The target is cyanophage baseplate Pam3 plug gp18 domain-containing protein: MNVFNVVDYADQQFGTIINGRRVTIRLRYNGTNDRWSFDLSIDDLPVLTGRRIVTGVDLLKPFNFGLGAIFAVAVTPGAVPDRAALPAGTVLLFQASDEEVEAAAA

The starting nanobody, numbered sequentially, is: EVQLVESGGGLVQPGGSLRLSCAASGFIISKKAMSWVRQAPGKGLEWIGRISRKGSTEYNPSLKSLVTISRDNSKNTLYLQMNSLRAEDTATYYCATLLRDEDTDRMELYWGQGTTVTVSS

Modelled complex:
Amino acid sequence: MNVFNVVDYADQQFGTIINGRRVTIRLRYNGTNDRWSFDLSIDDLPVLTGRRIVTGVDLLKPFNFGLGAIFAVAVTPGAVPDRAALPAGTVLLFQASDEEVEAAAA
Amino acid sequence: EVQLVESGGGLVQPGGSLRLSCAASGFIISKKAMSWVRQAPGKGLEWIGRISRKGSTEYNPSLKSLVTISRDNSKNTLYLQMNSLRAEDTATYYCATLLRDEDTDRMELYWGQGTTVTVSS
């Protein structure tokens, strides 16, 4: 899995290479609901905007971009992806390959 | 219940080698993808590498020449061999796996308490 390093800024952007493509993620914190959202670009073309970060589910569903899945998972039970949790690592944001997702279900 | 217990950490001199172990219970490690991650003091988590169900490995490119992941299926145990250790390799090391919770249908990340490696002369 590819763990994203979330820094302690309310609006941030980082990139990585997944399956040979440049993937850019912009994280934005919304103070009204105390939650993060992300935008996704593939090869500099926006493909998702304002996707809310929630735990336990593939954040790319129902779309198939060929990137595997993106998950947010609580490190401790009950942790929510609020302003502090992503930078502190109490909720992790990461990309999982198709093999890792299939193995998790098996 | 799923449990992962890391061991083998300790104090090591620069240039040294160390083998970490991860004993798994509550599931069969050869039926899951397994990962090693680490966290240096004051830093975020860093992925080290993974081993697939079929035994193929993939590593963080920055660490690829320094680490080897293996497993012993008869002992249900994952290993991390680390060579040519440097001060920047000082961290707490965790093994981890992603599992679907049968009751909630949610993906959950499981890991242990970690084992600490200190590289210092």

All structures and binding effects here are computed, not measured.

Step 1, Arg53Glu + Leu98Gly, gives a large predicted loss in affinity. In the starting binder, CDR2's Arg53 forms salt bridges with Glu99 and Glu102 on a target helix, while CDR3's Leu98 rests against target Phe71, Phe94 and Ala104. The variant has no reliable pose, but charge repulsion and an emptied hydrophobic patch are both plausible costs.

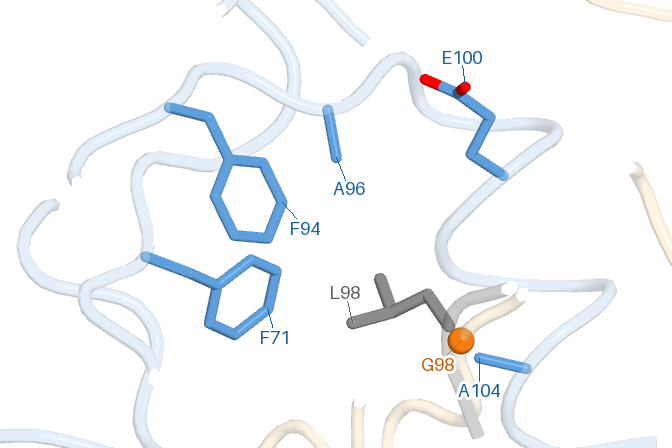
Leu98Gly overlaid on the earlier pose near target Phe71, Phe94 and Ala104, with the old side chain gray, the new orange and the target blue. Each close-up shows one of several predicted models, with close polar atoms joined by dashes; some don't hold up in repeat predictions, and the text doesn't count them.

With Leu99Met + Met107Tyr in CDR3, the binder is predicted to far outbind the running best. Tyr107 keeps the backbone hydrogen bond to target Gly56 and the packing against Phe71 and Ala104, and adds Val101, so the ring may fill this nonpolar site better. Binder residue 99 only grazes target Ala104 either way. Both substitutions carry forward.

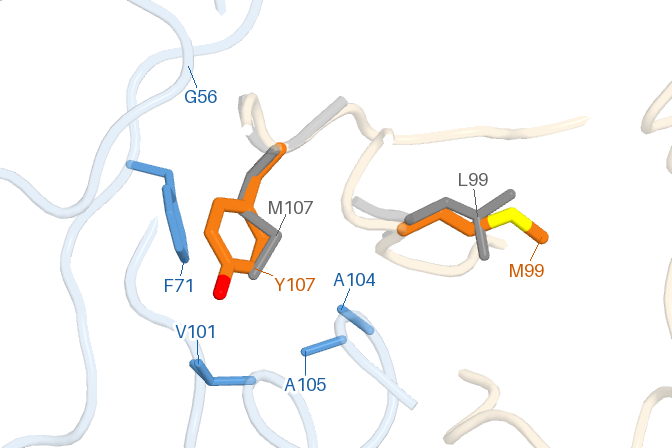
Met107Tyr and Leu99Met with target Gly56, Phe71, Val101 and Ala104.

Lys31Arg + Arg53Gln + Leu98Lys: a much worse binder, by prediction. CDR1's Lys31 hardly reaches the target, but Gln53 gives up the charge that pairs with target Glu99 and Glu102, and Lys98 would put a charge against Phe71 and Phe94. With no dependable pose, these remain inferred causes.

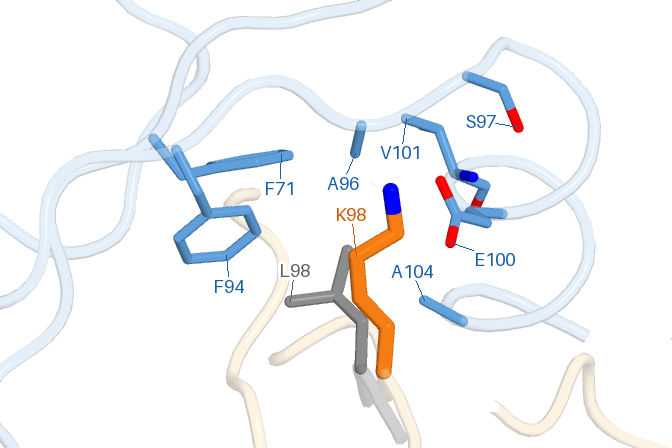
Leu98Lys overlaid on the earlier pose, near target Phe71, Phe94 and Ala104.

The Ala33Val + Arg106Leu + Tyr107Met variant shows reduced predicted binding. In CDR1, Val33 touches target Glu99 as well as Glu100. In CDR3, Leu106 loses arginine's hydrogen bonds to target Thr55, and Met107 trades Val101 for Ala105. Binder Lys32 also loses hydrogen bonds to the target backbone, so the cause is hard to assign.

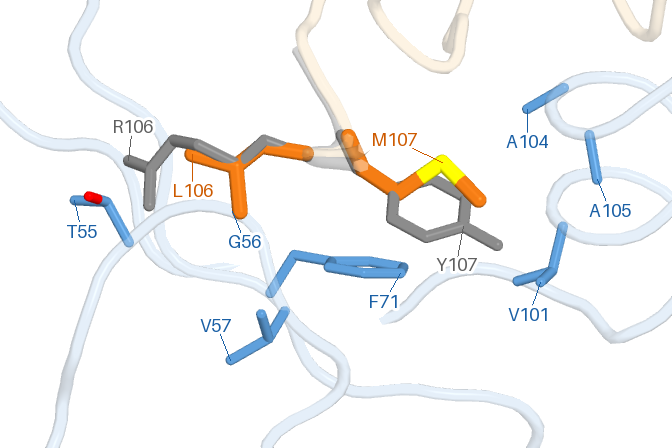
Tyr107Met and Arg106Leu with target Thr55, Gly56, Phe71 and Val101.

Against the running best, Ser52Asn + Glu102His + Asp105Gly wins on predicted affinity. The contacts don't show why: before and after, CDR2 residue 52 lies against target Glu99, while CDR3 residues 102 and 105 make little or no contact. Shedding negative charge may help near an acidic helix. All three substitutions are kept.

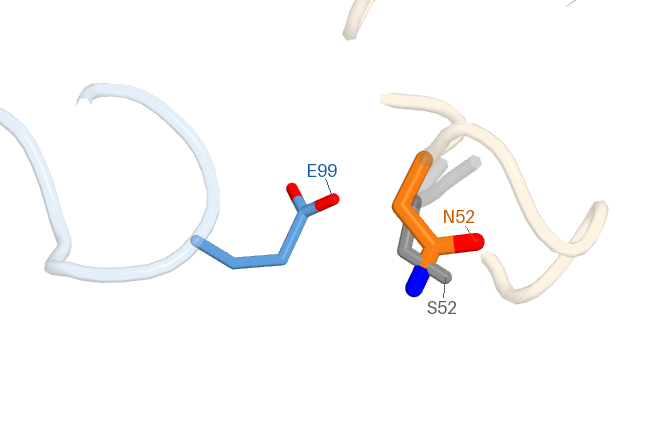
Ser52Asn beside target Glu99.

Step 6, Ala33Val + Arg100Lys + Tyr107Met, brings a computed loss in affinity. CDR3's Lys100 preserves arginine's backbone hydrogen bond to target Ala104 and its contact with Ala105, and Val33 again adds target Glu99. As in step 4, target Val101 loses its ring partner and binder Lys32 loses hydrogen bonds. New contacts elsewhere, including a salt bridge from binder Arg50 to target Glu100, apparently don't compensate.

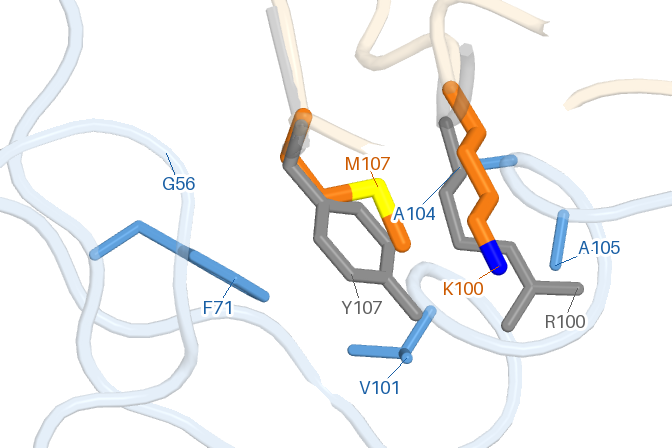
Tyr107Met and Arg100Lys with target Phe71, Val101, Ala104 and Ala105.

With Leu98Phe + Arg100Lys + Gly105Ser in place, the binder is expected to underperform the running best. All three positions keep their target partners, but binder Tyr107 no longer packs against target Val101. Perhaps the bulkier Phe98 nudges it aside, since both share target Phe71 and Ala104.

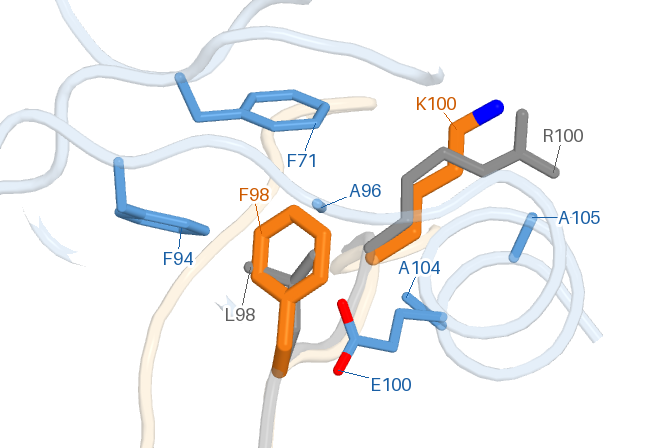
Leu98Phe and Arg100Lys with target Phe71, Phe94, Ala104 and Ala105.

Ala33Lys + Arg106Leu + Leu109Met: a far weaker predicted binder. Lys33 gains a hydrogen bond to target Ser97, and CDR3's Met109 reaches beyond target Val73 to Met1 and Phe94. However, the bonds to target Thr55 disappear, and framework residues Leu45 and Trp47 lose their hold on target Asn5 and Met1, respectively. The longer side chains at 33 and 109 may shift how the nanobody sits.

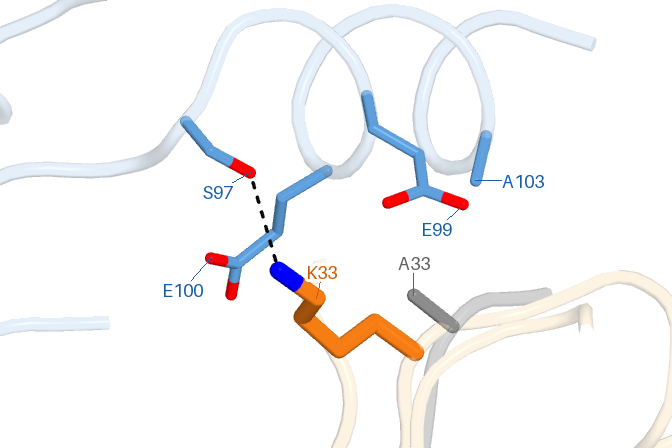
Ala33Lys with target Ser97, Glu99 and Glu100.

The Lys31Arg + Ala33Val + Glu58Lys variant shows improved modelled binding. Val33 adds contact with target Glu99, which now also hydrogen-bonds to binder Asn52. Arg31 only brushes the target and CDR2's Lys58 has no stable partner, though the added positive charge may suit the acidic helix. Binder Lys32 loses the same bonds as in steps 4 and 6, making Tyr107Met the likelier shared problem there. This variant becomes the running best.

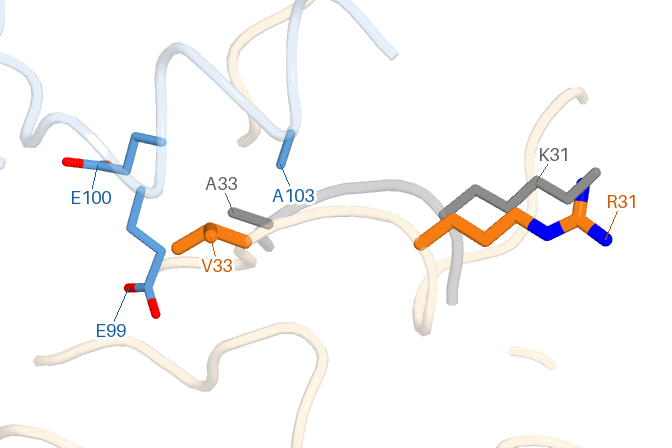
Ala33Val and Lys31Arg with target Glu99, Glu100 and Ala103.

Against that design, Val33Tyr + Ser35Tyr + Arg106Asn loses on predicted affinity. The CDR1 tyrosines add contacts: Tyr33 reaches target Ala103, while Tyr35 lies against Met1 and hydrogen-bonds to Glu100. Meanwhile, target Glu99 loses its salt bridge with binder Arg50 and its hydrogen bond with Asn52, and Asn106 fails to bond to target Thr55. The added bulk may displace more useful polar contacts.

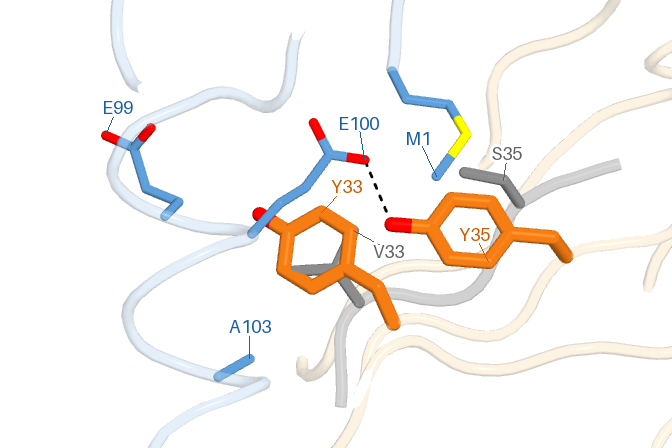
Val33Tyr and Ser35Tyr with target Met1, Glu99, Glu100 and Ala103.

Step 11, Arg53Tyr + Arg100His + Leu109Phe, produces a steep drop in computed affinity. His100 retains arginine's contacts, and Phe109 spreads onto target Met1 and Leu92. Tyr53 loses both the salt bridge to target Glu102 and the packing against Ala103. That looks like the main cost, although crowding by Phe109 can't be excluded.

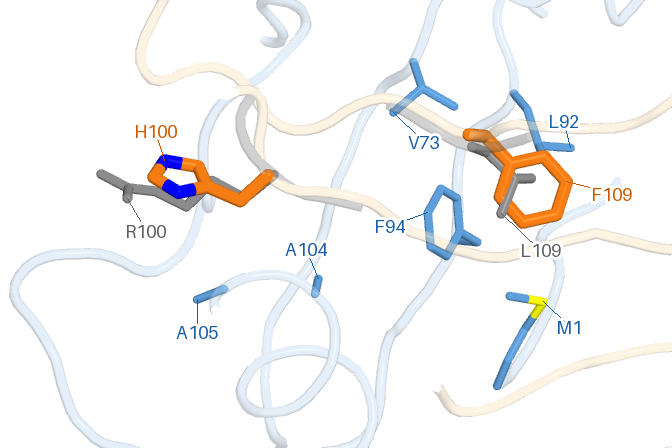
Leu109Phe and Arg100His with target Val73, Leu92, Phe94 and Ala104.

With Arg100Leu + His102Lys + Arg106Leu, the binder is predicted to roughly match the running best. Leu100 still bonds to target Ala104, as this interaction uses the backbone, and binder residue 102 stays peripheral. Leu106 keeps target Gly56 but drops the Thr55 hydrogen bonds, suggesting they are dispensable here. The substitutions are not kept.

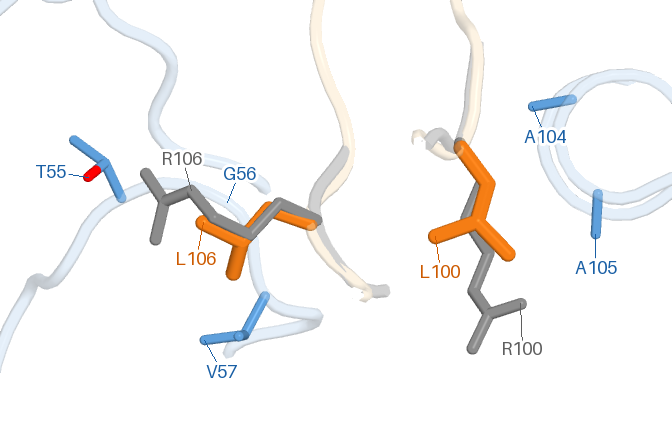
Arg106Leu and Arg100Leu with target Thr55, Gly56, Ala104 and Ala105.

Arg50Lys + His102Phe + Arg106Asn: a worse binder, as modelled. CDR2's Lys50 stays positive yet loses the salt bridge to target Glu99, perhaps for lack of arginine's reach, and binder Arg53 picks up that glutamate. Phe102 finds no lasting contact, and Asn106 again misses target Thr55.

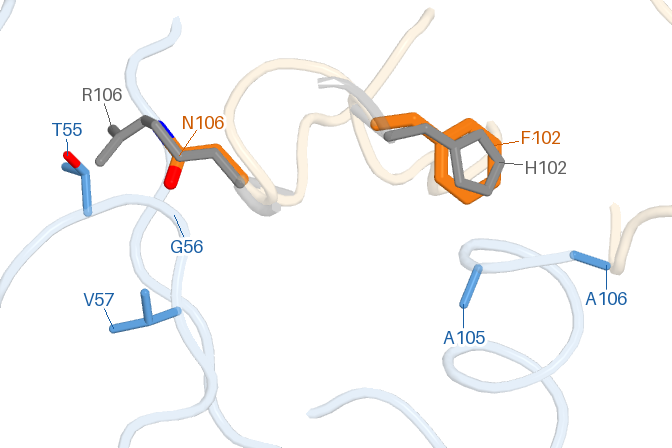
Arg106Asn and His102Phe with target Thr55, Gly56, Ala105 and Ala106.

The His102Lys + Arg106Leu + Tyr107Phe variant shows essentially unchanged predicted binding. Phe107 reproduces tyrosine's contacts with target Gly56, Phe71, Val101 and Ala104, which suggests the ring matters more than the hydroxyl. Lys102 has no consistent partner, and losing the bonds to target Thr55 again seems tolerable. The running best stays.

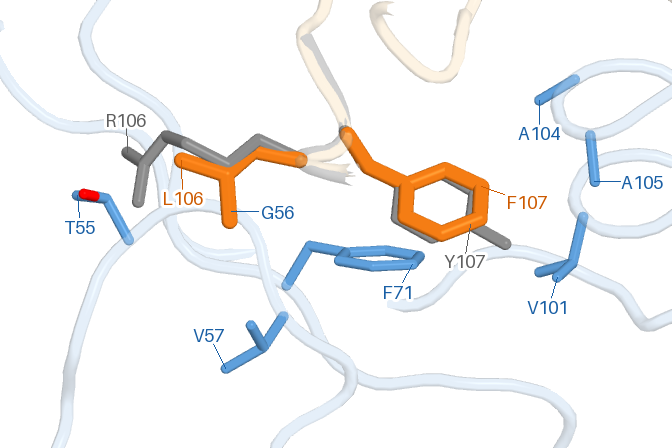
Tyr107Phe and Arg106Leu with target Thr55, Gly56, Phe71 and Val101.

Against the running best, Arg50Tyr + Tyr107Ala loses heavily on predicted affinity. Tyr50 cannot form the salt bridge to target Glu99. Ala107 keeps the backbone bond to target Gly56 and still touches Phe71, but falls short of Val101 and Ala104. Charge pairing and nonpolar packing suffer together, so either could dominate.

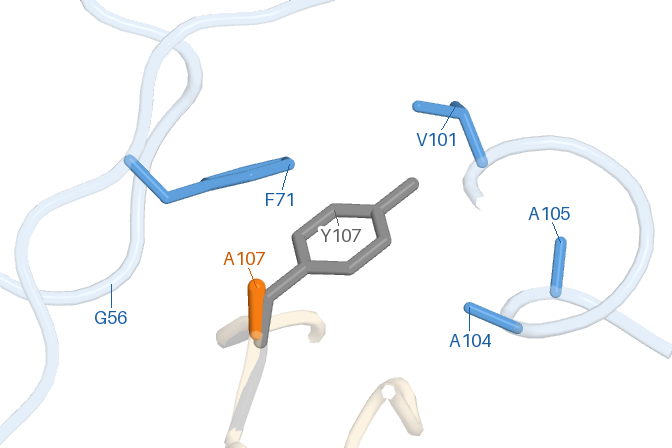
Tyr107Ala with target Gly56, Phe71, Val101 and Ala104.

Step 16, Arg53Lys + Leu98Val + Tyr107Phe, gives a predicted loss in affinity. Lys53 doesn't maintain the salt bridge to target Glu102, the shorter Val98 misses Phe71, and Phe107 this time loses Val101. Since Phe107 is tolerated in step 14, the other two substitutions are the stronger suspects.

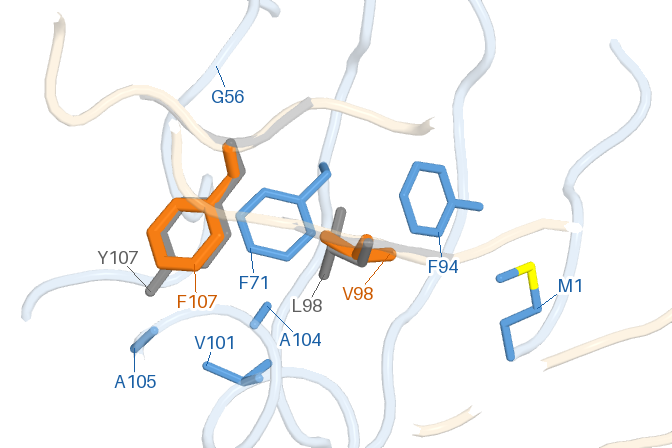
Tyr107Phe and Leu98Val with target Phe71, Phe94, Val101 and Ala104.

With Leu98Gly + Arg100Gly + Leu109Asp, the binder is expected to fall far short of the running best. No trustworthy pose emerges. The two leucines normally cover target Phe71, Val73 and Phe94, so removing one side chain and charging the other probably spoils that packing. The glycines may also loosen CDR3.

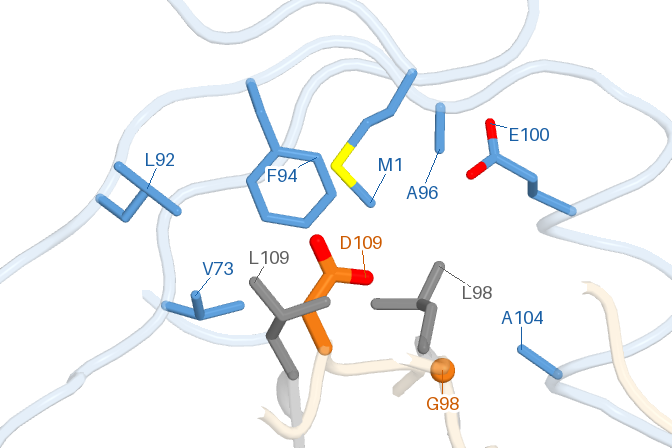
Leu109Asp and Leu98Gly overlaid on the earlier pose, near target Val73, Phe94 and Ala104.

Leu98Val + Met99Phe + Arg106Glu: a much poorer predicted binder. Val98 again misses target Phe71, and Phe99 only skims Ala104. Glu106 loses the bonds to target Thr55, while binder Arg100 leaves target Ala105 and sits near the like-charged Lys61. Poorer packing and repulsion may both contribute.

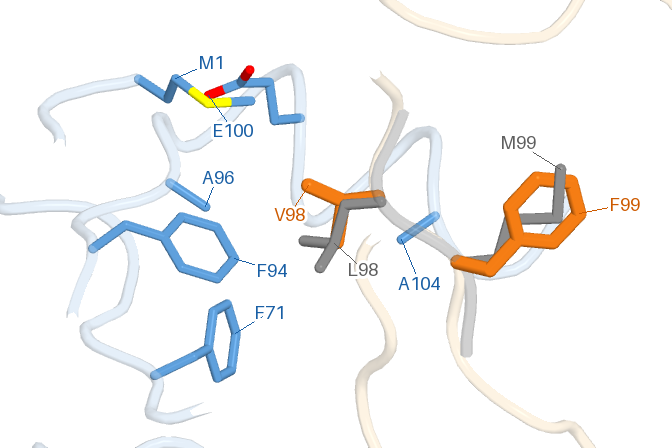
Leu98Val and Met99Phe with target Phe71, Phe94 and Ala104.

The best design overall comes from step 9: EVQLVESGGGLVQPGGSLRLSCAASGFIISRKVMSWVRQAPGKGLEWIGRINRKGSTKYNPSLKSLVTISRDNSKNTLYLQMNSLRAEDTATYYCATLMRDHDTGRYELYWGQGTTVTVSS

It carries Lys31Arg + Ala33Val + Ser52Asn + Glu58Lys + Leu99Met + Glu102His + Asp105Gly + Met107Tyr. Its interface is confidently modelled, and it is predicted to bind far better than the start.

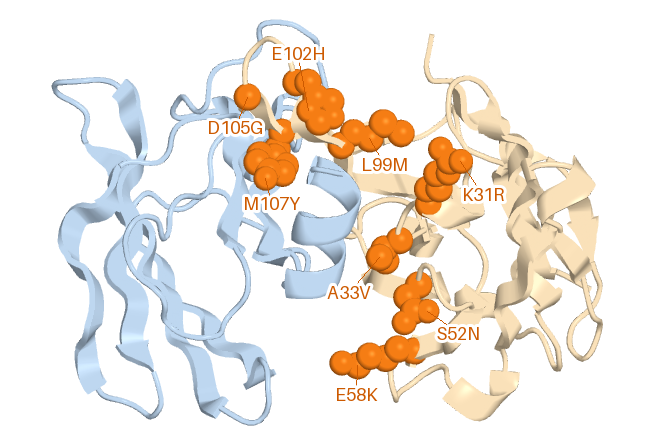
The final complex, with the target pale blue, the binder pale orange and the substituted side chains as orange spheres.

No step isolates one substitution, so the target's preferences are inferences. The predictions favor a nonpolar CDR3 face over target Phe71, Val73, Phe94, Val101 and Ala104, with leucine at binder positions 98 and 109 and tyrosine or phenylalanine at 107. Framework Leu45, Trp47 and Trp111 extend that surface. Opposite target Glu99 and Glu102, they favor arginine at binder positions 50 and 53, accompanied by compact Val33, hydrogen-bonding Asn52 and fewer acidic residues overall.

Binder positions 100, 102 and 106 look more permissive. The predictions disfavor designs that shrink, enlarge or charge Leu98, replace Leu109, remove the ring at 107, put a large side chain at 33, or swap either CDR2 arginine, even for lysine.